Side-chain substitutions at the interface of a nanobody with a DUF1902 protein

The surface that the nanobody covers on its target, a DUF1902 domain-containing protein from Comamonadaceae, consists of several strands and the helical face beside them. CDR2 lies across the strands, while CDR3 runs along a strand edge and reaches the helical face. All structures here are computed, and every effect on binding is a prediction drawn from them, not a measurement.

Target sequence: MVNVIRPNFNRTPPFVAEVVFDAESGMWVASCDALCVATEAPSYEAVISRFWEVAPEIAAANGISFDENSRVEFRHIEDANTRKAL

Starting nanobody: QVQLVESGGGLVQAGGSLRLSCAASESIFRSYAMGWFRQAPGPEREFVATIFSGSGRTYYRNSVKGRFTISRDNAKNTVYLQMNNMKPEDTAVYYCAANKLFVSRNAELWDYWGQGTQVTVSS

Folding the sequences together gives this model.
């Protein structure tokens, strides 16, 4: 079975980070199992910023290659309740 | 002084239950993610469970999922570890830990630690 050809400008595929809003607490949570990282913050932009701030240190401590050329796909699901809380 | 104080350790029969508590100072508890690690004979503290301060979201080591539950009581500044269906391999010194910005399975990344409490599971 032949896979779809994709441009490969570095050695690793994008990491996938799940981003969820917890309406009960008002907190945003970003997590990436592949990087062994999870963090939270009070806004969407803040949690993305914090993810980038902490992920290199956590990846390095866990022996995972992560640098400025690494790519992250942030997956965020939203409904009407999430919009209202924003 | 900011402190973490564990309690509730002891001896339990295999299949039994035990509840650990970790009392935290007000400043640590409200701003910090909390977690439990354990150390059996050997050099490494291994991740058991973590819980965020804001969202309350939890993460578990695979070998304890379904048997252990981490929770927090903000009114008492206390985090708990309910351990059910305990096995001899759960025998260890259990440590409470706190970390401000993130949770991690890597013990080396955690800022604050309690003194540890011994848990022993007999056959």
């Amino acid at each position: 079975m032949v896979n779809v050809i994709r441009p490969n400008f570095n050695r690793t595929p994008p990491f996938v980070a799940e981003v969820v809003f917890d309406a009960e607490s008002g907190m945003w949570v970003a997590s990436c199992d592949a990087l062994c990282v999870a963090t939270e913050a009070p806004s969407y932009e803040a949690v993305i910023s914090r993810f980038w701030e902490v992920a290199p240190e956590i990846a390095a401590a866990n022996g995972i290659s992560f640098d400025e050329n690494s790519r992250v796909e942030f997956r965020h699901i939203e409904d009407a309740n999430t919009r209202k809380a924003l | 002084q900011v402190q973490l104080v564990e309690s509730g350790g002891g001896l339990v029969q295999a299949g039994g239950s035990l509840r650990l508590s970790c009392a935290a100072s007000e400043s640590i508890f409200r701003s910090y993610a909390m977690g439990w690690f354990r150390q059996a004979p050997g050099p490494e503290r291994e991740f058991v469970a973590t819980i965020f301060s804001g969202s309350g979201r939890t993460y578990y080591r695979n070998s304890v999922k379904g048997r252990f539950t981490i929770s927090r009581d903000n009114a008492k500044n206390t985090v708990y570890l309910q351990m059910n269906n305990m096995k001899p391999e759960d025998t260890a010194v259990y440590y409470c830990a706190a970390n401000k910005l993130f949770v991690s399975r890597n013990a080396e990344l955690w800022d604050y630690w309690g003194q540890g409490t011994q848990v022993t599971v007999s056959s």

Numbering is sequential along each chain and follows no antibody scheme. Every substitution is made in the binder and compared with the reference, the best design up to that point.

(1) If p.Phe52Tyr is introduced, predicted binding to the target goes down sharply. Phe52, in CDR2, rests against target Ala38, Thr39 and Glu40, whereas the tyrosine variant cannot be placed reliably on the target. The only addition is a hydroxyl, which suggests that the site has little room for extra length or polarity at the tip of the ring. The starting design remains the reference.

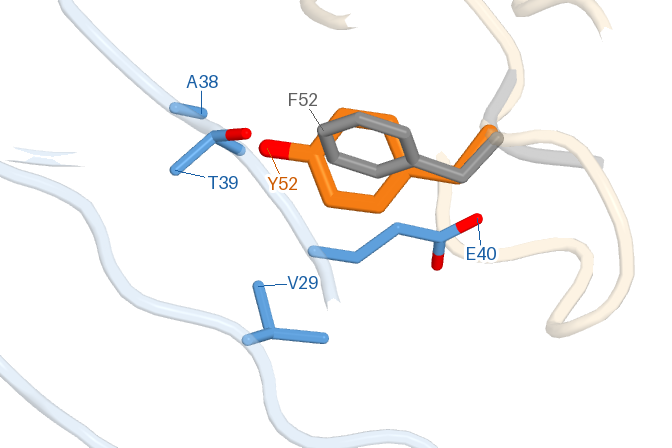
The p.Phe52Tyr variant laid onto the earlier pose near target Val29, Ala38, Thr39 and Glu40, with the old side chain gray, the new one orange and target residues blue. Throughout, dashed lines are the polar contacts of just the one model drawn; some don't hold up in repeat predictions, and the text doesn't count them.

(2) As for p.Phe52Leu with p.Leu101His, modelled binding improves. Leu52 covers the same target residues as phenylalanine with a smaller hydrophobic group. In CDR3, His101 keeps the backbone hydrogen bond to target Thr39 but gives up leucine's packing against target Arg50 and Val54. Binder Ser53 gains a backbone hydrogen bond to target Glu40, so CDR2 may settle more closely, although neither substitution can be credited alone. Both pass into the new reference.

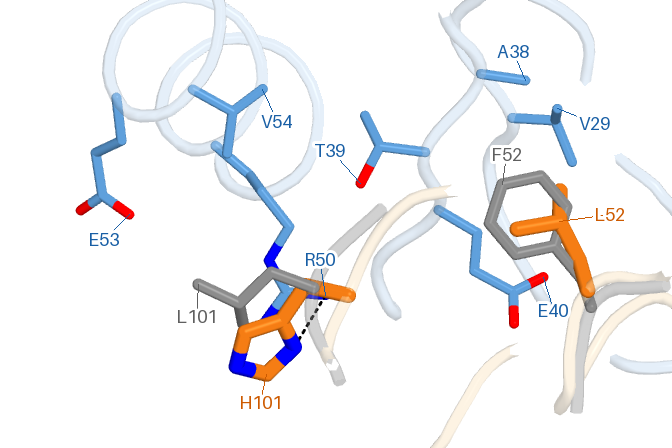
The p.Phe52Leu and p.Leu101His substitutions with target Ala38, Thr39, Glu40, Arg50 and Val54.

(3) The computed verdict on p.Ser53Gly is that binding holds about steady. Ser53 hydrogen-bonds to target Glu40 through both backbone and side chain. Glycine keeps only the backbone bond, and binder Leu52 loses touch with target Thr39. The serine hydroxyl therefore seems dispensable, but removing it brings no clear benefit, and the reference is unchanged.

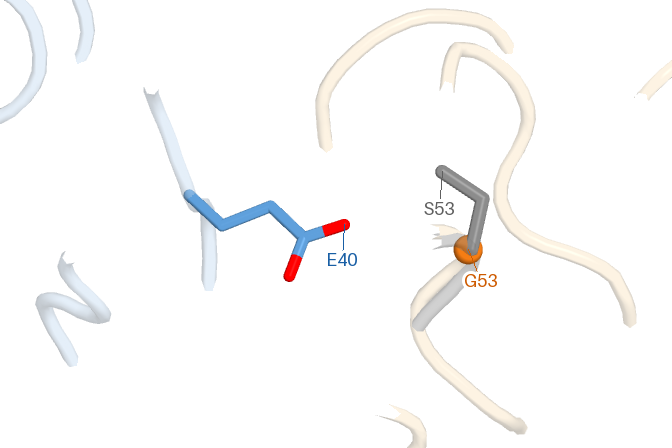
The p.Ser53Gly substitution beside target Glu40.

(4) With p.Phe102Arg in place, the target is predicted to be engaged far less well than by the reference. Phe102, in CDR3, lies against target Val37 and Thr39 on the strand and Val54 and Ile58 on the helix. Arginine yields no dependable model of the complex. A charged group is probably costly to bury in this largely nonpolar patch, and Phe102 stays.

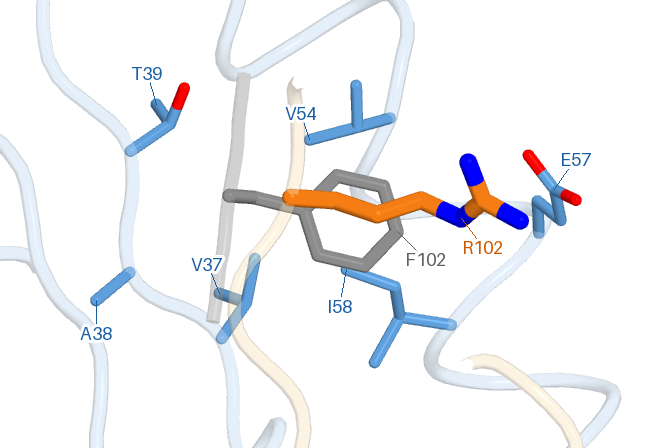
The p.Phe102Arg substitution among target Val37, Thr39, Val54, Glu57 and Ile58.

(5) If the binder carries p.Ser55Arg, computed binding drops steeply. Ser55, in CDR2, sits against target Asp22 and hydrogen-bonds to target Glu40 with its backbone and its hydroxyl. Arginine might seem suited to these acidic neighbours, yet no trustworthy pose emerges. A compact hydrogen-bonding group apparently matters more here than opposite charge, so serine is retained.

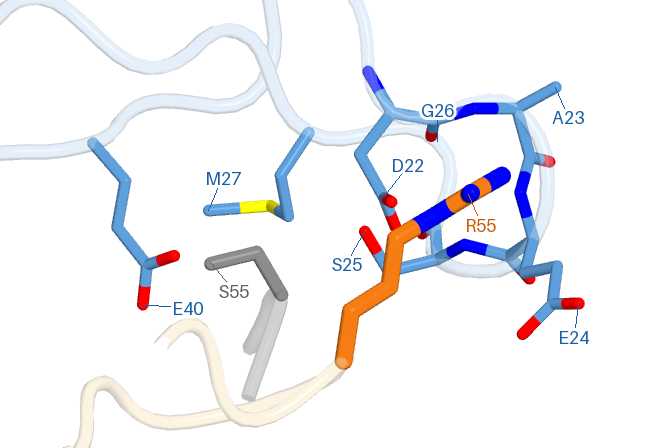
The p.Ser55Arg variant laid onto the earlier pose near target Asp22, Ser25, Met27 and Glu40.

(6) In the case of p.Val103Gln, predicted binding suffers. Val103, in CDR3, forms a backbone-to-backbone hydrogen bond with target Ala38 and also packs against it. Glutamine preserves both contacts, though binder Leu52 separates from target Thr39. The contacts explain little, but a short, β-branched residue may support this strand-like pairing better than a long, flexible one. The substitution is dropped.

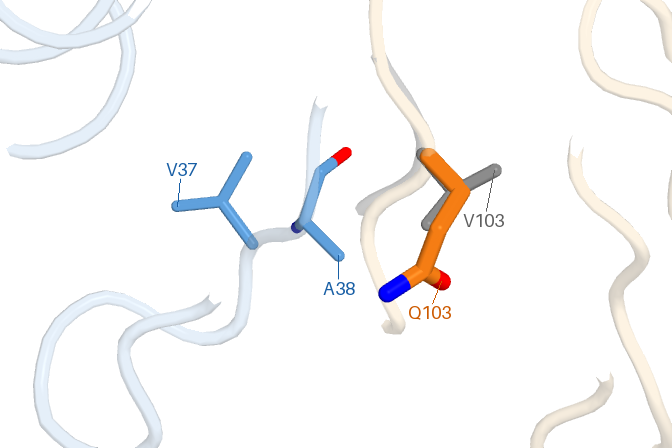
The p.Val103Gln substitution beside target Val37 and Ala38.

(7) For p.Arg105Asn, the modelled verdict is improved binding. This CDR3 position lies against target Cys36 both before and after, so the contacts do not account for the gain. One possibility is that asparagine supplies the same packing without arginine's charge and flexibility. Asn105 joins the reference.

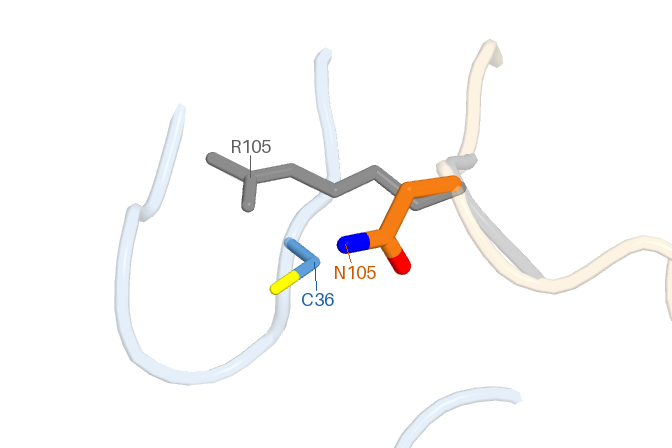
The p.Arg105Asn substitution beside target Cys36.

(8) With p.Asn105Ala, the binder is expected to engage the target less well than the reference does. Asparagine rests on target Cys36, which alanine only grazes. Together with the arginine result, this suggests that the position favors an intermediate size, with enough reach to meet the cysteine. Asn105 is kept.

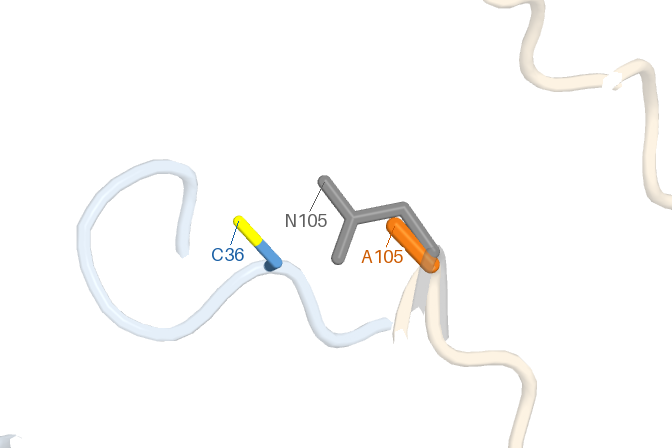
The p.Asn105Ala substitution beside target Cys36.

(9) If p.Arg57Met is made, predicted binding stays roughly where it is. Binder Arg57, in CDR2, lies over target Val29, and methionine keeps this contact while adding target Val20. Either long side chain can evidently cover the hydrophobic strand surface, and the wider contact brings no net gain. The reference keeps arginine.

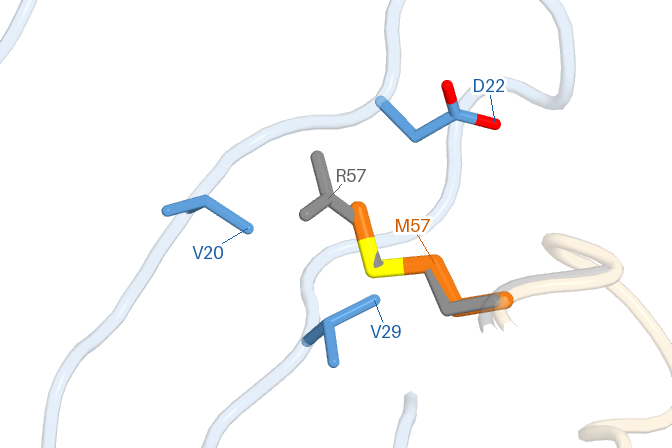
The p.Arg57Met substitution with target Val20, Asp22 and Val29.

(10) When p.Leu52Lys, p.Gly54Tyr, p.Ser55Asn and p.Tyr59Asn are combined in CDR2, modelled binding suffers badly. In the reference, Leu52 and Tyr59 both cover target Ala38, while Gly54 and Ser55 hydrogen-bond to target Glu40. The variant has no reliable placement. It puts a charge at a packing position, removes an aromatic contact and enlarges two residues at the glutamate, and any of these could be responsible. None is carried forward.

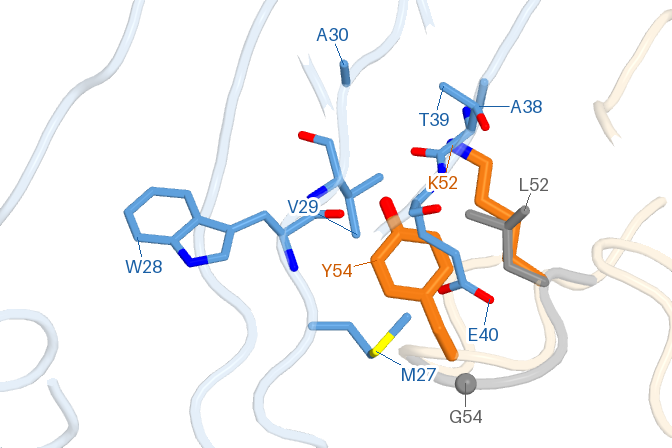
The p.Leu52Lys and p.Gly54Tyr substitutions, laid onto the earlier pose, near target Met27, Val29, Ala38, Thr39 and Glu40.

(11) Taking p.Ser53Gly, p.Gly54His, p.Phe102Tyr and p.Val103Thr together, the predicted verdict is better binding. Gly53 and His54 keep their backbone bonds to target Glu40, and the histidine adds packing against that residue and target Met27. Tyr102 preserves phenylalanine's contacts and gains a hydrogen bond to target Glu57. Thr103, similar in shape to valine, keeps the backbone pairing with target Ala38 and exchanges packing for a side-chain hydrogen bond to its backbone. Elsewhere, binder Arg57 forms a salt bridge with target Asp22, and binder Ser104 loses a hydrogen bond to the backbone of target Cys36. Since p.Ser53Gly alone was neutral earlier, the gain probably involves the others, but their shares are unknown. All four enter the reference.

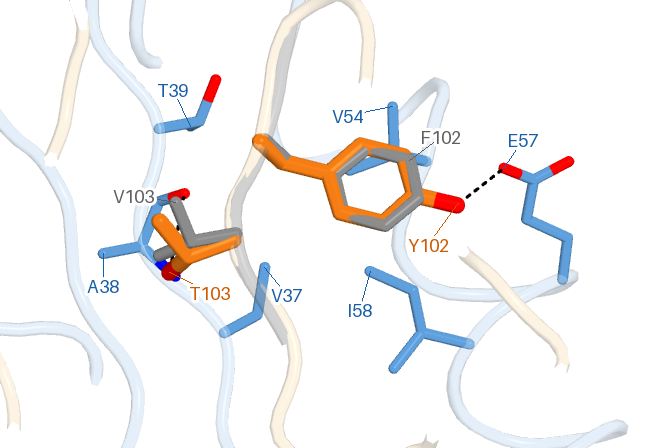
The p.Phe102Tyr and p.Val103Thr substitutions with target Val37, Ala38, Thr39, Val54, Glu57 and Ile58.

(12) With p.Tyr59Trp and p.Thr103Tyr in place, computed engagement of the target is poorer than for the reference. Trp59 meets target Ala38 as tyrosine did. Tyr103 keeps the backbone pairing and spreads over target Cys36, Val37 and Ala38, but lacks threonine's side-chain hydrogen bond. Binder Leu52 loses target Ala38 and Thr39, and binder Tyr102 loses its bond to target Glu57. The added bulk may displace neighbouring contacts, though neither ring is tested alone. Both are discarded.

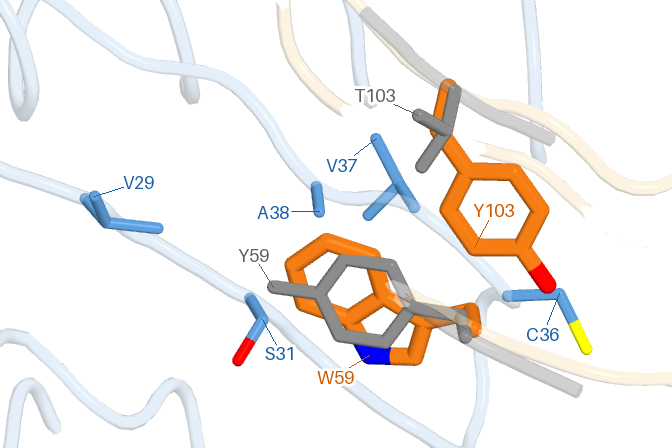
The p.Thr103Tyr and p.Tyr59Trp substitutions with target Val29, Ser31, Cys36, Val37 and Ala38.

(13) If p.Gly53His, p.Tyr102Trp, p.Thr103Asp and p.Leu109Met are made together, predicted binding falls heavily. The original residues contact, respectively, target Glu40, the patch between strand and helix, target Ala38, and target Ile58 and Ala61. No credible pose is found for the variant. Tryptophan may overfill the patch, or aspartate may pair poorly with the strand edge, but the causes cannot be separated. The reference stands.

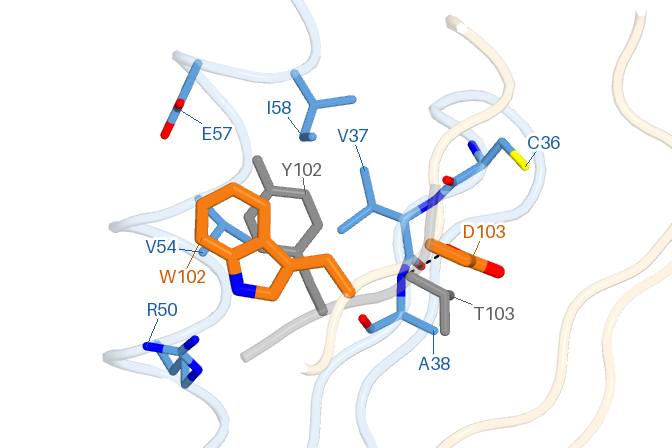
The p.Tyr102Trp and p.Thr103Asp substitutions with target Val37, Ala38, Val54, Glu57 and Ile58.

(14) On the matter of p.Asn106Gln, modelled binding is essentially unaffected. Asn106, in CDR3, hydrogen-bonds to target Asn62 and to the backbone of target Ala61. The longer glutamine keeps the first bond and trades the second for packing against both residues. Either amide appears adequate at this end of the helix, and asparagine remains.

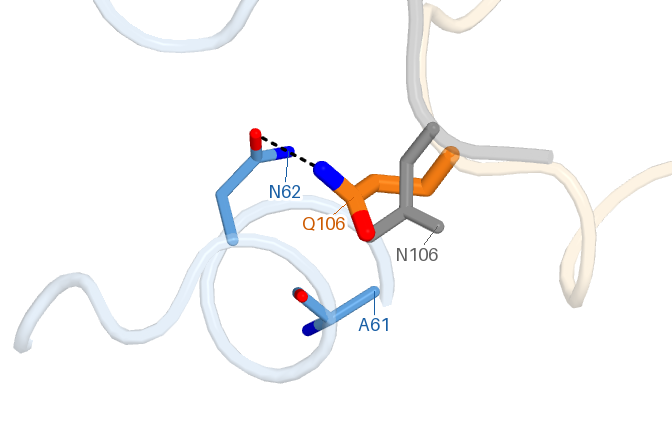
The p.Asn106Gln substitution beside target Ala61 and Asn62.

(15) For p.Ser55Asp with p.Tyr102Phe, the computed verdict is much worse binding. Asp55 makes no lasting contact with the target, and Phe102 loses target Val37 and the bond to Glu57. Binder Gly53 releases target Glu40, Arg57 leaves target Asp22 and Val29 for Glu18 and Ser31, and Tyr59 gains a hydrogen bond to target Asp33. Earlier references carried Phe102, so suspicion falls mainly on the aspartate, which target Asp22 and Glu40 would be expected to repel. Neither substitution is kept.

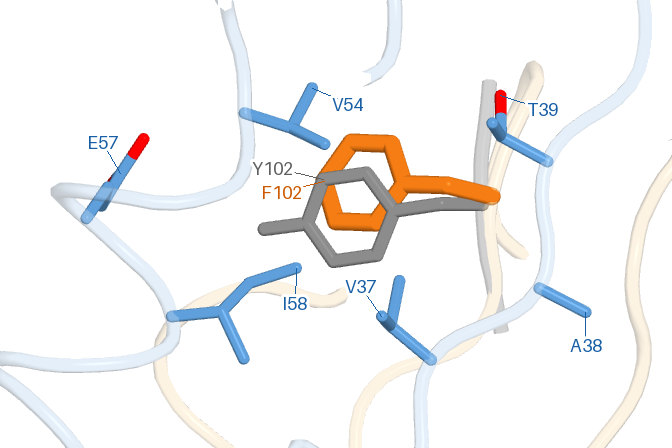
The p.Tyr102Phe substitution among target Val37, Thr39, Val54, Glu57 and Ile58.

(16) With p.Ser55Lys and p.Tyr102Leu in place, the target is predicted to be engaged much less well than by the reference. Lys55 finds no stable partner, and Leu102 retains only target Val54 from tyrosine's contacts. The pose shifts: binder Gly53 and His54 lose their backbone bonds to target Glu40, and His54 leaves target Met27. Binder Arg57 again meets target Glu18 and Ser31, and Tyr59 meets target Asp33, without compensating. Both the loss of serine's hydrogen bonds and poorer filling of the hydrophobic patch may contribute. The reference is unchanged.

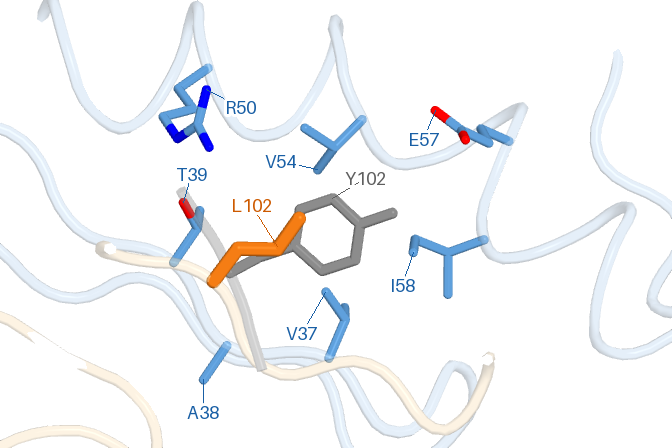
The p.Tyr102Leu substitution among target Val37, Thr39, Arg50, Val54, Glu57 and Ile58.

The best design overall is that of trial 11, which has a confidently modelled interface and is predicted to bind far better than the start. It carries p.Phe52Leu, p.Ser53Gly, p.Gly54His, p.Leu101His, p.Phe102Tyr, p.Val103Thr and p.Arg105Asn.

Final nanobody: QVQLVESGGGLVQAGGSLRLSCAASESIFRSYAMGWFRQAPGPEREFVATILGHSGRTYYRNSVKGRFTISRDNAKNTVYLQMNNMKPEDTAVYYCAANKHYTSNNAELWDYWGQGTQVTVSS

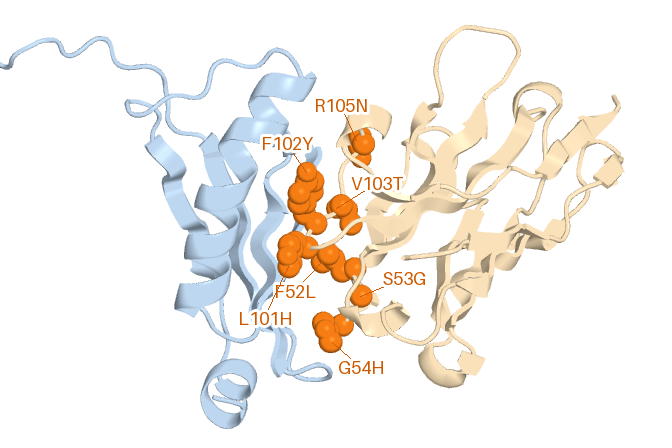
The whole final complex, with the target pale blue, the binder pale orange and side chains that differ from the start shown as orange spheres.

The predictions favor a binder that holds this target in three places. At target Glu40, the backbone of binder residues 53 to 55 supplies hydrogen bonds, with a small serine at 55 and a compact hydrophobic residue such as leucine at 52. Along the target's strand edge, binder residues 101 and 103 bond through their backbones to Thr39 and Ala38, with a short, β-branched threonine or valine preferred at 103. Between strand and helix, binder position 102 favors tyrosine or phenylalanine, the former also reaching target Glu57. Around these, the favored design has asparagine at 105, histidines at 54 and 101, and Tyr59 and Leu109 as packing residues, although only the asparagine is tested alone. Position 57 accepts arginine or methionine, and 106 either amide.

The predictions argue against tyrosine at binder position 52, arginine at 102, glutamine at 103, and arginine or alanine at 105. Replacing Ser55 is also best avoided, since every variant that does so fares far worse, though only arginine is tested in isolation. Added bulk or opposite charge does not appear to make up for disturbing the hydrogen bonds to the target's Glu40 and strand edge.